The target is a DUF5615 domain-containing protein from the Bacteroidota/Chlorobiota group, possibly just one domain of it: MNWLVDAQLPPHLCKWLKIKGDYCIHVSELPSGIQLPDETLWQYAKKENLIIISKDRDFFDFSILRGSPPQILYINVGNCSNDRLLKIMNHVWKETIKAFAAGNSLVIITQSGIQKF

The starting design is a minibinder of 92 residues: MSEEERRELVEELGDVAKEILRRVRSGASDEAIKEALERALEIAKRIKENPLEDEVLRAKVSAQLQVAQRVPKYMGDRKFDSIIEALKKVAQ

Predicted complex (target, then binder):
């Protein structure tokens, strides 16, 4: 799977995804990427067939109205360390991948598991 | 209410949340979208009256209600305002 990691998430998350064998780009790696509007990032991910990982409610809302592509992984775990986030993601990752492979447009990660739509 | 009945309510709310998305994305009438929102509100009220102890179930309900609450906001239509306020209250 191919991922676009939003600016509010650590670039280390991209490293974690690459170790799993996936393609990943962090928004900071794009020209002017951190300054790009959410609409531009949405269209970029759609064109490049990337799944957006974000804490930003704007991408959650885009998914609600527009559906996929792109698919959205919405991170809703509250304040936590990067280590805690990766621990949560490790616990749910197999189920998360399965949900996207099944065609779900939106997956929400919480501290207690995932929800898919 | 039994634990199994609580699980059934949570599943039902999830199904309704997905139905709301389908209706909005397919361009269903305002009345059809309102009907689905009212179903979500009714189920959410029953869950609030019979509080969930299971943290996984509580998280599921929270996500399902977030989906239901956001849909009418993006339509920019004030005819859903009272249902959205009721959903926000129940989600507290």
């Amino acid at each position: 799977m191919n991922w676009l990691v939003d600016a509010q998430l650590p670039p280390h998350l991209c490293k974690w995804l690459k170790i799993k064998g996936d393609y990943c780009i962090h928004v900071s790696e794009l020209p002017s990427g951190i300054q790009l509007p959410d609409e531009t990032l949405w269209q970029y991910a759609k064109k490049e067939n990337l799944i957006i990982i974000s804490k930003d409610r704007d991408f959650f809302d885009f998914s609600i109205l527009r559906g996929s592509p792109p698919q959205i992984l919405y991170i809703n775990v509250g304040n936590c360390s990067n280590d805690r986030l990766l621990k949560i993601m490790n616990h749910v990752w197999k189920e998360t991948i399965k949900a996207f492979a099944a065609g779900n447009s939106l997956v929400i990660i919480t501290q207690s598991g995932i929800q898919k739509f | 209410m039994s634990e199994e009945e609580r699980r059934e309510l949570v599943e039902e709310l999830g199904d309704v949340a997905k139905e709301i998305l389908r209706r909005v994305r397919s361009g269903a009438s305002d009345e059809a979208i309102k009907e689905a929102l009212e179903r979500a509100l009714e189920i959410a009220k029953r869950i609030k009256e019979n509080p969930l102890e299971d943290e996984v179930l509580r998280a599921k309900v929270s996500a399902q209600l977030q989906v239901a609450q956001r849909v009418p906001k993006y339509m920019g239509d004030r005819k859903f305002d009272s249902i959205i306020e009721a959903l926000k209250k129940v989600a507290q």

The site has two neighboring parts. A helical stretch of the target presents hydrophobic F60, I64 and L65 alongside charged R57 and D61, while its strands contribute S105, I108, Q115 and F117. The binder meets this surface with K18, L21 and R25 from helix 1 and K60, A63, V67, R70 and Y74 from helix 3. All structures and binding effects described here are computed predictions, and none has been measured.

## Design 1: R25W

The first edit is R25W in helix 1, and the modelled interaction gets weaker. In the starting design, the binder's R25 hydrogen-bonds to the backbone of target S63 and I64, also bonds to target S105, and rests against target G67. With tryptophan, the binder cannot be placed reliably. A rigid ring with a single donor probably cannot replace arginine's spread of hydrogen bonds. The start remains the running best.

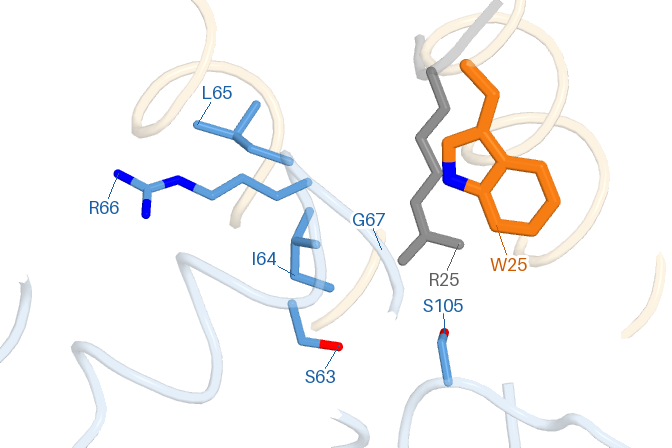
R25W laid onto the earlier pose near target S63, I64, G67 and S105, with the old side chain gray, the new one orange and target residues blue. Dashes in these pictures mark polar contacts in a single prediction; the discussion ignores those that don't recur across predictions.

## Design 2: K18N/Q64I

K18N/Q64I scores above the start and becomes the running best. In helix 1, the binder's N18 lies against target F117, as the lysine did. In helix 3, Q64 only grazed target Q115 and F117, whereas the new isoleucine packs against both. A branched hydrocarbon is a natural partner for a phenyl ring, though this design alone cannot divide the credit between the edits.

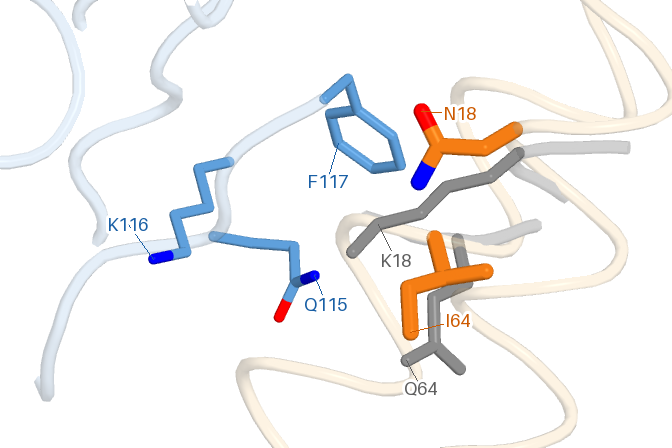
K18N and Q64I beside target Q115, K116 and F117.

## Design 3: R25F/A63M

With R25F/A63M, the modelled interaction gets much weaker, and neither edit is kept. No dependable pose emerges, so only the old contacts offer clues. Phenylalanine's side chain cannot donate the hydrogen bonds that the binder's R25 gives to the backbone of target S63 and I64. Methionine may also crowd the spot where A63, in helix 3, meets target I108 and Q115.

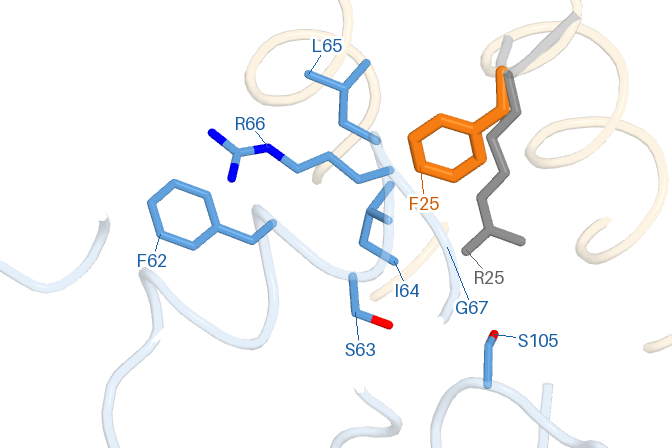
R25F overlaid on the earlier pose, with target S63, I64, G67 and S105.

## Design 4: K60I/R70K

The helix 3 pair K60I/R70K scores far below the running best and is dropped. Before the edits, the binder's K60 leans on target Q115, while its R70 forms a salt bridge with target D61 and touches target F60 and R57, despite the latter's like charge. The variant's placement is uncertain. Lysine keeps arginine's charge but lacks its flat, branched tip, which may matter here. The isoleucine at position 60 could equally be responsible.

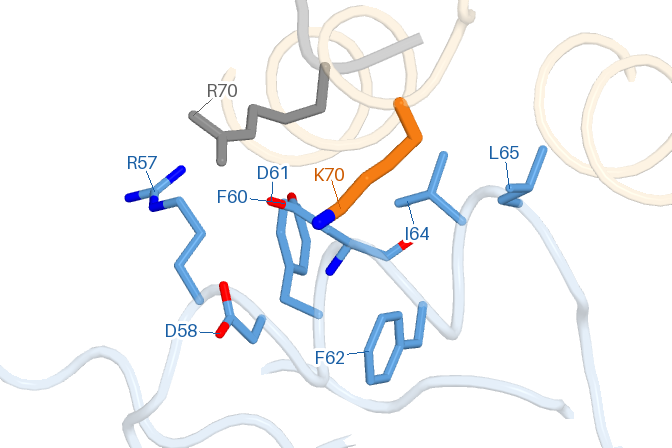
R70K laid onto the earlier pose among target R57, F60, D61 and I64.

## Design 5: L21N/E55Y

L21N/E55Y makes the modelled interaction far weaker, so the running best stands. The binder's L21, in helix 1, nestles against target I64 and F117, and its E55, in helix 3, touches target S112. The new contacts cannot be read with confidence. Putting polar asparagine against two hydrophobic side chains is a plausible cost, but its effect cannot be separated from that of the bulky tyrosine.

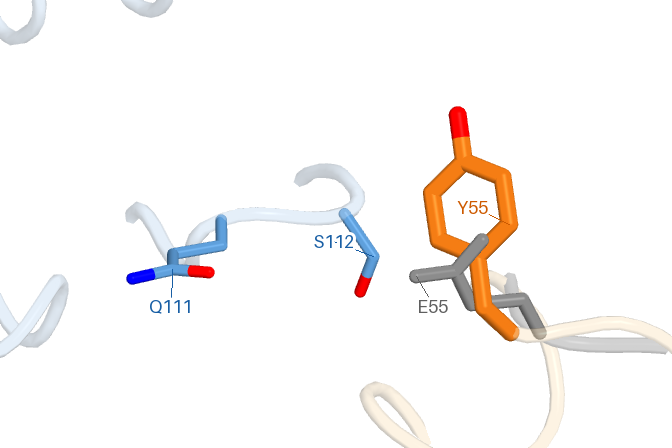
E55Y near target Q111 and S112.

## Design 6: V24A/Y74W

V24A/Y74W scores below the running best and is set aside. The binder's V24, in helix 1, only brushes target L65. Its Y74, in helix 3, contacts target D61 and L65 and hydrogen-bonds to both the side chain and backbone of that aspartate. The variant has no trustworthy pose. Losing the tyrosine hydroxyl, fitting a larger ring or trimming the valine could each contribute.

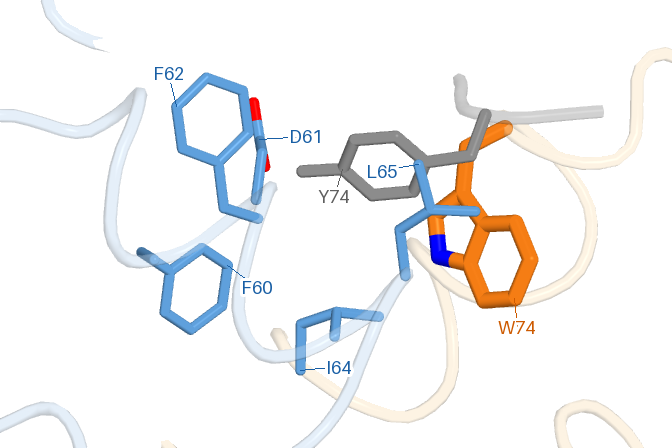
Y74W with target F60, D61, I64 and L65.

## Design 7: Q66L

With Q66L in helix 3, the modelled interaction gets stronger, and the edit joins the running best. The glutamine hovered near target R57, F60, Y74 and N76 with little contact. Leucine settles against target F60, and elsewhere the binder's K60 gains a hydrogen bond to the backbone of target I114. The likely benefit is that a loosely engaged polar group gives way to a hydrophobic one that covers an aromatic ring.

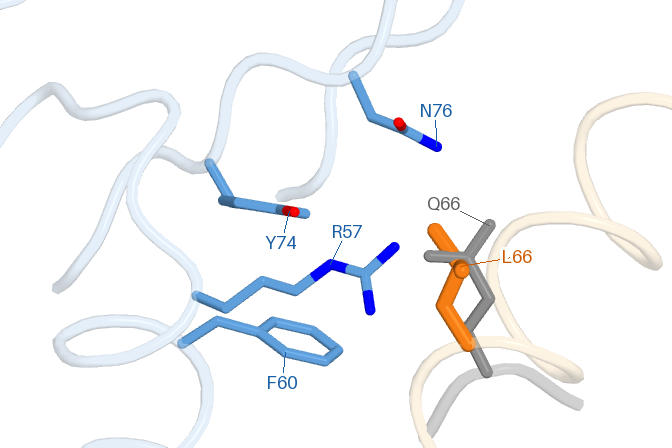
Q66L among target R57, F60, Y74 and N76.

## Design 8: A63N

A63N, also in helix 3, scores far below the running best and is discarded. Asparagine still touches target I108 and Q115, as alanine does, but the hydrogen bond from the binder's K60 to the backbone of target I114 disappears. This spot seems to suit a small nonpolar side chain. A larger amide may nudge the helix away, or give up water without finding a hydrogen-bond partner in return.

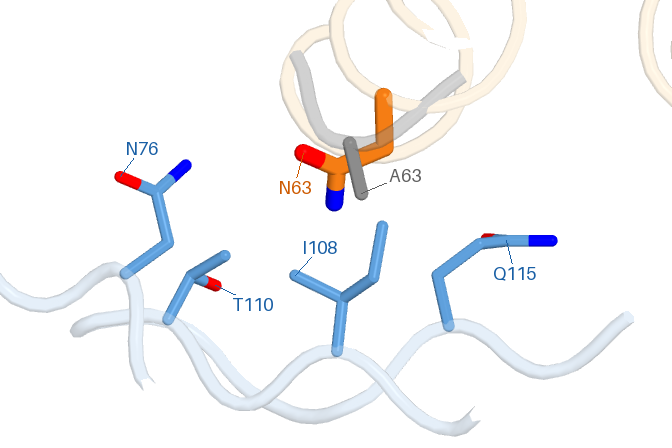
A63N beside target N76, I108, T110 and Q115.

## Design 9: A68L/Y74K

A68L/Y74K makes the modelled interaction stronger, and both helix 3 edits carry forward. By this stage the binder's Y74 only rests on target L65, without its earlier hydrogen bonds. Lysine reaches target D61 and forms a salt bridge, a good match for that acidic side chain. Binder position 68 has no consistent target contact as either alanine or leucine. The salt bridge is the visible explanation, but an indirect contribution from the leucine remains possible.

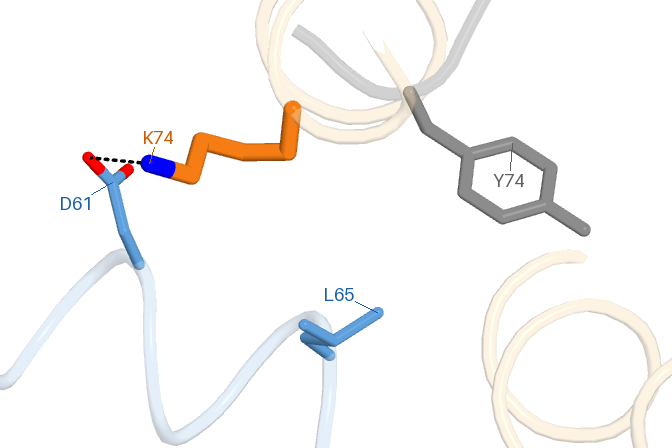
Y74K next to target D61 and L65.

## Design 10: I64Q

I64Q restores the starting residue at this helix 3 position and scores below the running best. Glutamine still lies against target Q115 and F117, but the binder's K60 loses its hydrogen bond to the backbone of target I114. Because the edit comes alone, it shows that isoleucine contributes in its own right, presumably through better hydrophobic packing. The isoleucine stays.

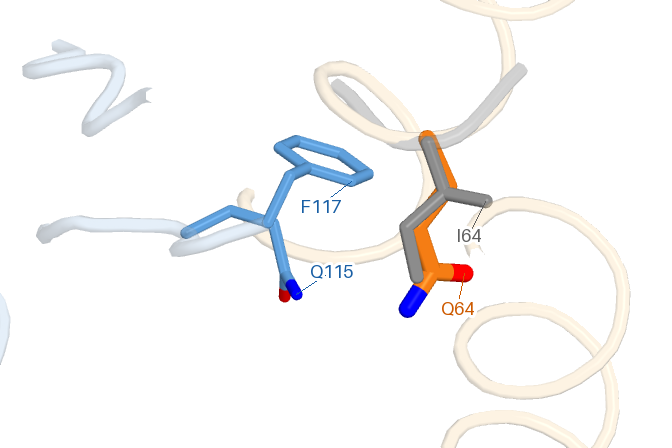
I64Q beside target Q115 and F117.

## Design 11: K60S/V71A

The modelled interaction gets weaker with K60S/V71A, and these helix 3 edits are not kept. Serine hydrogen-bonds to target Q115 in place of lysine's bond to the backbone of target I114. Alanine gives up valine's faint contact with target I64.

The binder also shifts on the target. Its N18 gains a hydrogen bond to the backbone of target K116, its V56 meets target Q115 and its S62 meets target F60. Meanwhile, its R25 loses contact with target R66 and G67, along with the bond to target S105. The new contacts apparently do not repay those losses, and neither edit can be singled out.

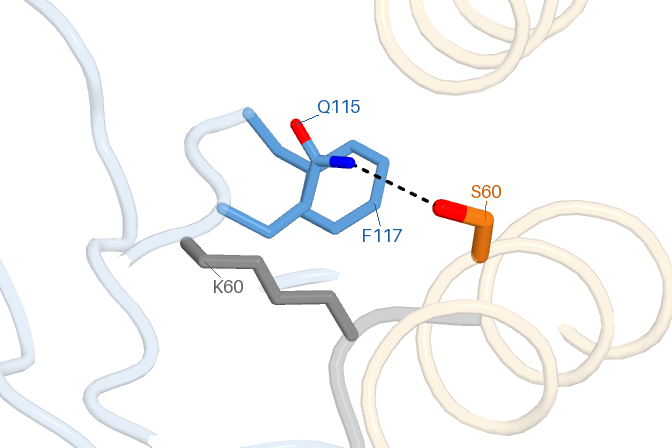
K60S near target Q115 and F117, with the old binder laid onto the new pose.

## Design 12: R25W

R25W, now applied to the updated binder, scores far below the running best, so arginine stays. Here the binder's R25 hydrogen-bonds to target S105 and the backbone of target S63 and I64, while lying along target R66 and G67. Tryptophan again leaves the pose unresolved. Backbone carbonyls near the end of a helix often have room for more hydrogen bonds, which may be why a positively charged donor suits this spot.

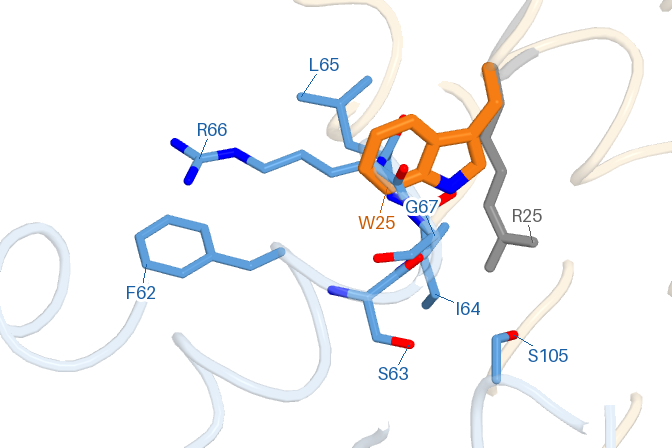
R25W superimposed on the earlier pose near target S63, I64, R66, G67 and S105.

## Design 13: S82G

S82G, in a binder loop, scores above the running best and takes its place. Neither serine nor glycine makes lasting contact with the target, so the interface does not explain the gain. Glycine allows backbone angles that other residues find difficult and might relax the loop, but that is conjecture.

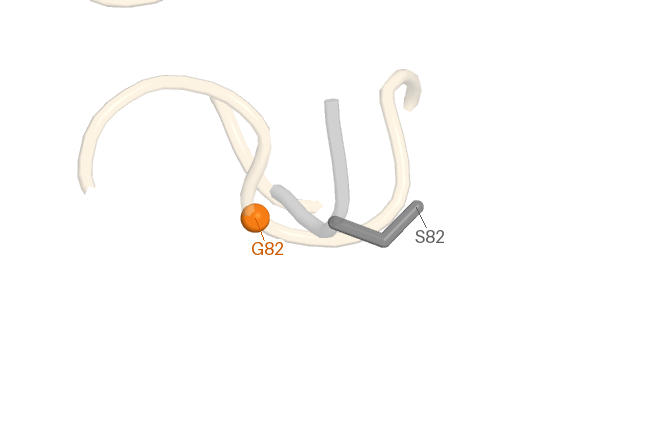
S82G, with no target residue close enough to be drawn.

## Design 14: R25W

On the binder carrying G82, R25W makes the modelled interaction much weaker and is dropped. Arginine has the same hydrogen bonds to target S63, I64 and S105 as before, and the tryptophan variant again lacks a reliable placement. The loop edit does not appear to reduce the binder's dependence on this polar anchor in helix 1.

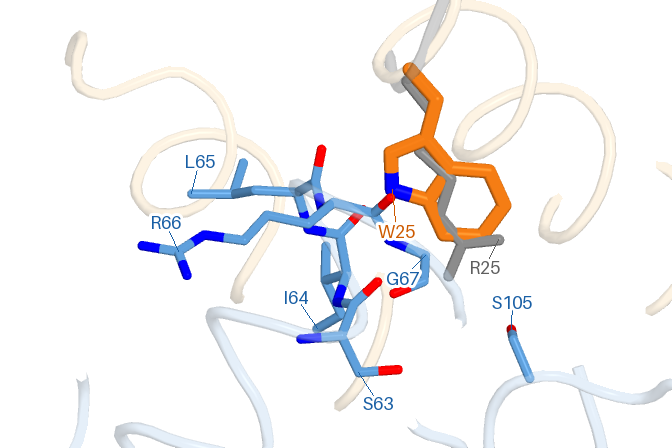
R25W on the earlier pose, alongside target S63 through G67 and S105.

## Design 15: I64Q

I64Q on this same background scores below the running best, which is unchanged. This time the glutamine hydrogen-bonds to target Q115 while keeping contact with both that residue and target F117. An added hydrogen bond need not be a net gain, since an amide already bonds well to water. Isoleucine's nonpolar surface seems to be worth more here.

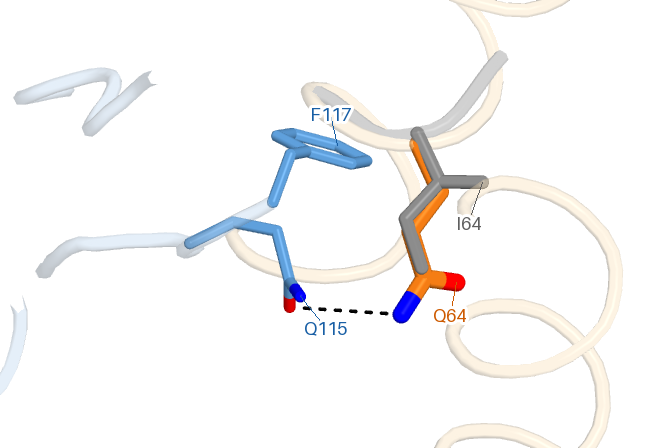
I64Q with target Q115 and F117.

## Design 16: Q69A

After Q69A in helix 3, the modelled interaction is far weaker, and glutamine is retained. Neither side chain touches the target consistently, yet hydrogen bonds vanish elsewhere: binder R25 to target S105, binder E55 to target S112, and binder K60 to the backbone of target I114. Q69 may help maintain the binder's shape, though direct contacts cannot account for the effect.

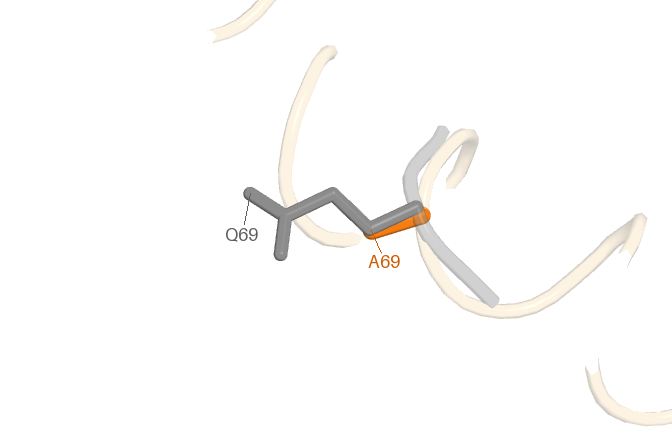
Q69A, with no target residue near enough to appear.

## Design 17: I64R

I64R scores far below the running best and is not adopted. Like isoleucine, arginine touches target F117, but it trades packing against target Q115 for a hydrogen bond. The binder's N18 loses contact with target F117, and its E55 and K60 lose their bonds to target S112 and I114, respectively. A long, charged side chain here seems to unsettle the surrounding interface more than glutamine does.

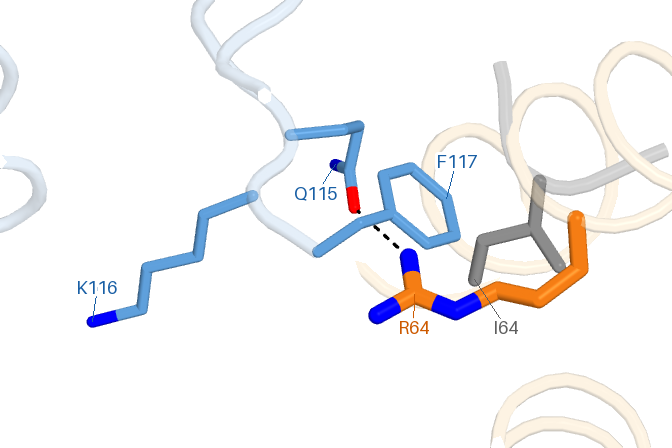
I64R beside target Q115, K116 and F117.

## Design 18: R25W/I64Q

Combining the edits as R25W/I64Q makes the modelled interaction much weaker, and the running best holds. The pair removes the arginine that bonds to target S63, I64 and S105, as well as the isoleucine that covers target Q115 and F117. The resulting pose is too uncertain to interpret. Each edit is unfavorable alone, and there is no sign that either rescues the other.

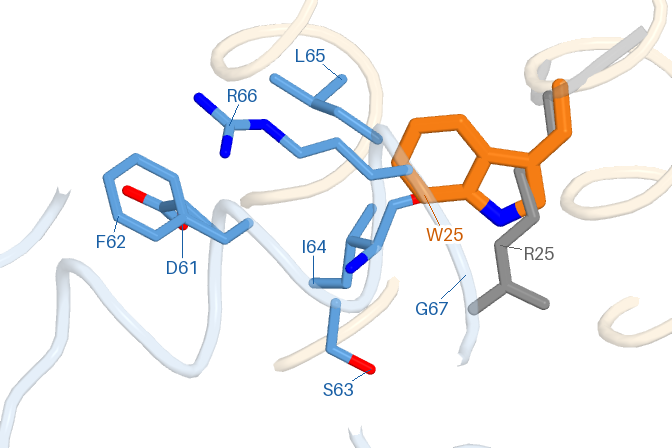
R25W laid onto the earlier pose beside target D61 through G67.

## What this target wants

The best design overall is design 13, which carries K18N/Q64I/Q66L/A68L/Y74K/S82G. It scores far above the start, and its interface is predicted with confidence.

Its sequence is: MSEEERRELVEELGDVANEILRRVRSGASDEAIKEALERALEIAKRIKENPLEDEVLRAKVSAILLVLQRVPKKMGDRKFDGIIEALKKVAQ

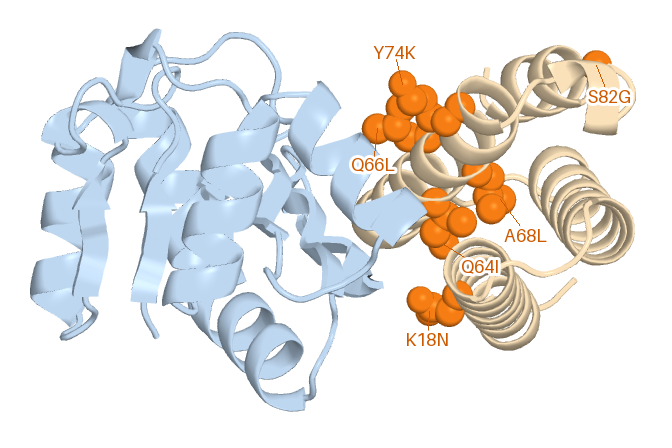
The whole final complex, with the target pale blue, the binder pale orange and side chains that differ from the start shown as orange spheres.

The predictions favor a hydrophobic center over target F60, I64 and F117. The binder's L21 and V67 cover this surface from the start, and isoleucine at position 64 and leucine at 66 extend the coverage, each supported by an edit made alone. Small alanine suits binder position 63, facing target I108 and Q115.

Around that center, the predictions favor long, positively charged side chains with specific partners. The best supported is the binder's R25, which bonds to target S105 and the backbone of target S63 and I64. Its R70 and K74 pair with target D61, and its K60 reaches the backbone of target I114, although these positions are only tested in paired edits. Away from the interface, binder Q69 and G82 are preferred for reasons that remain unclear.

The changes to avoid in the binder, by these predictions, are an aromatic ring at position 25, a larger polar residue at 63, a polar or charged one at 64, and trimming Q69 to alanine.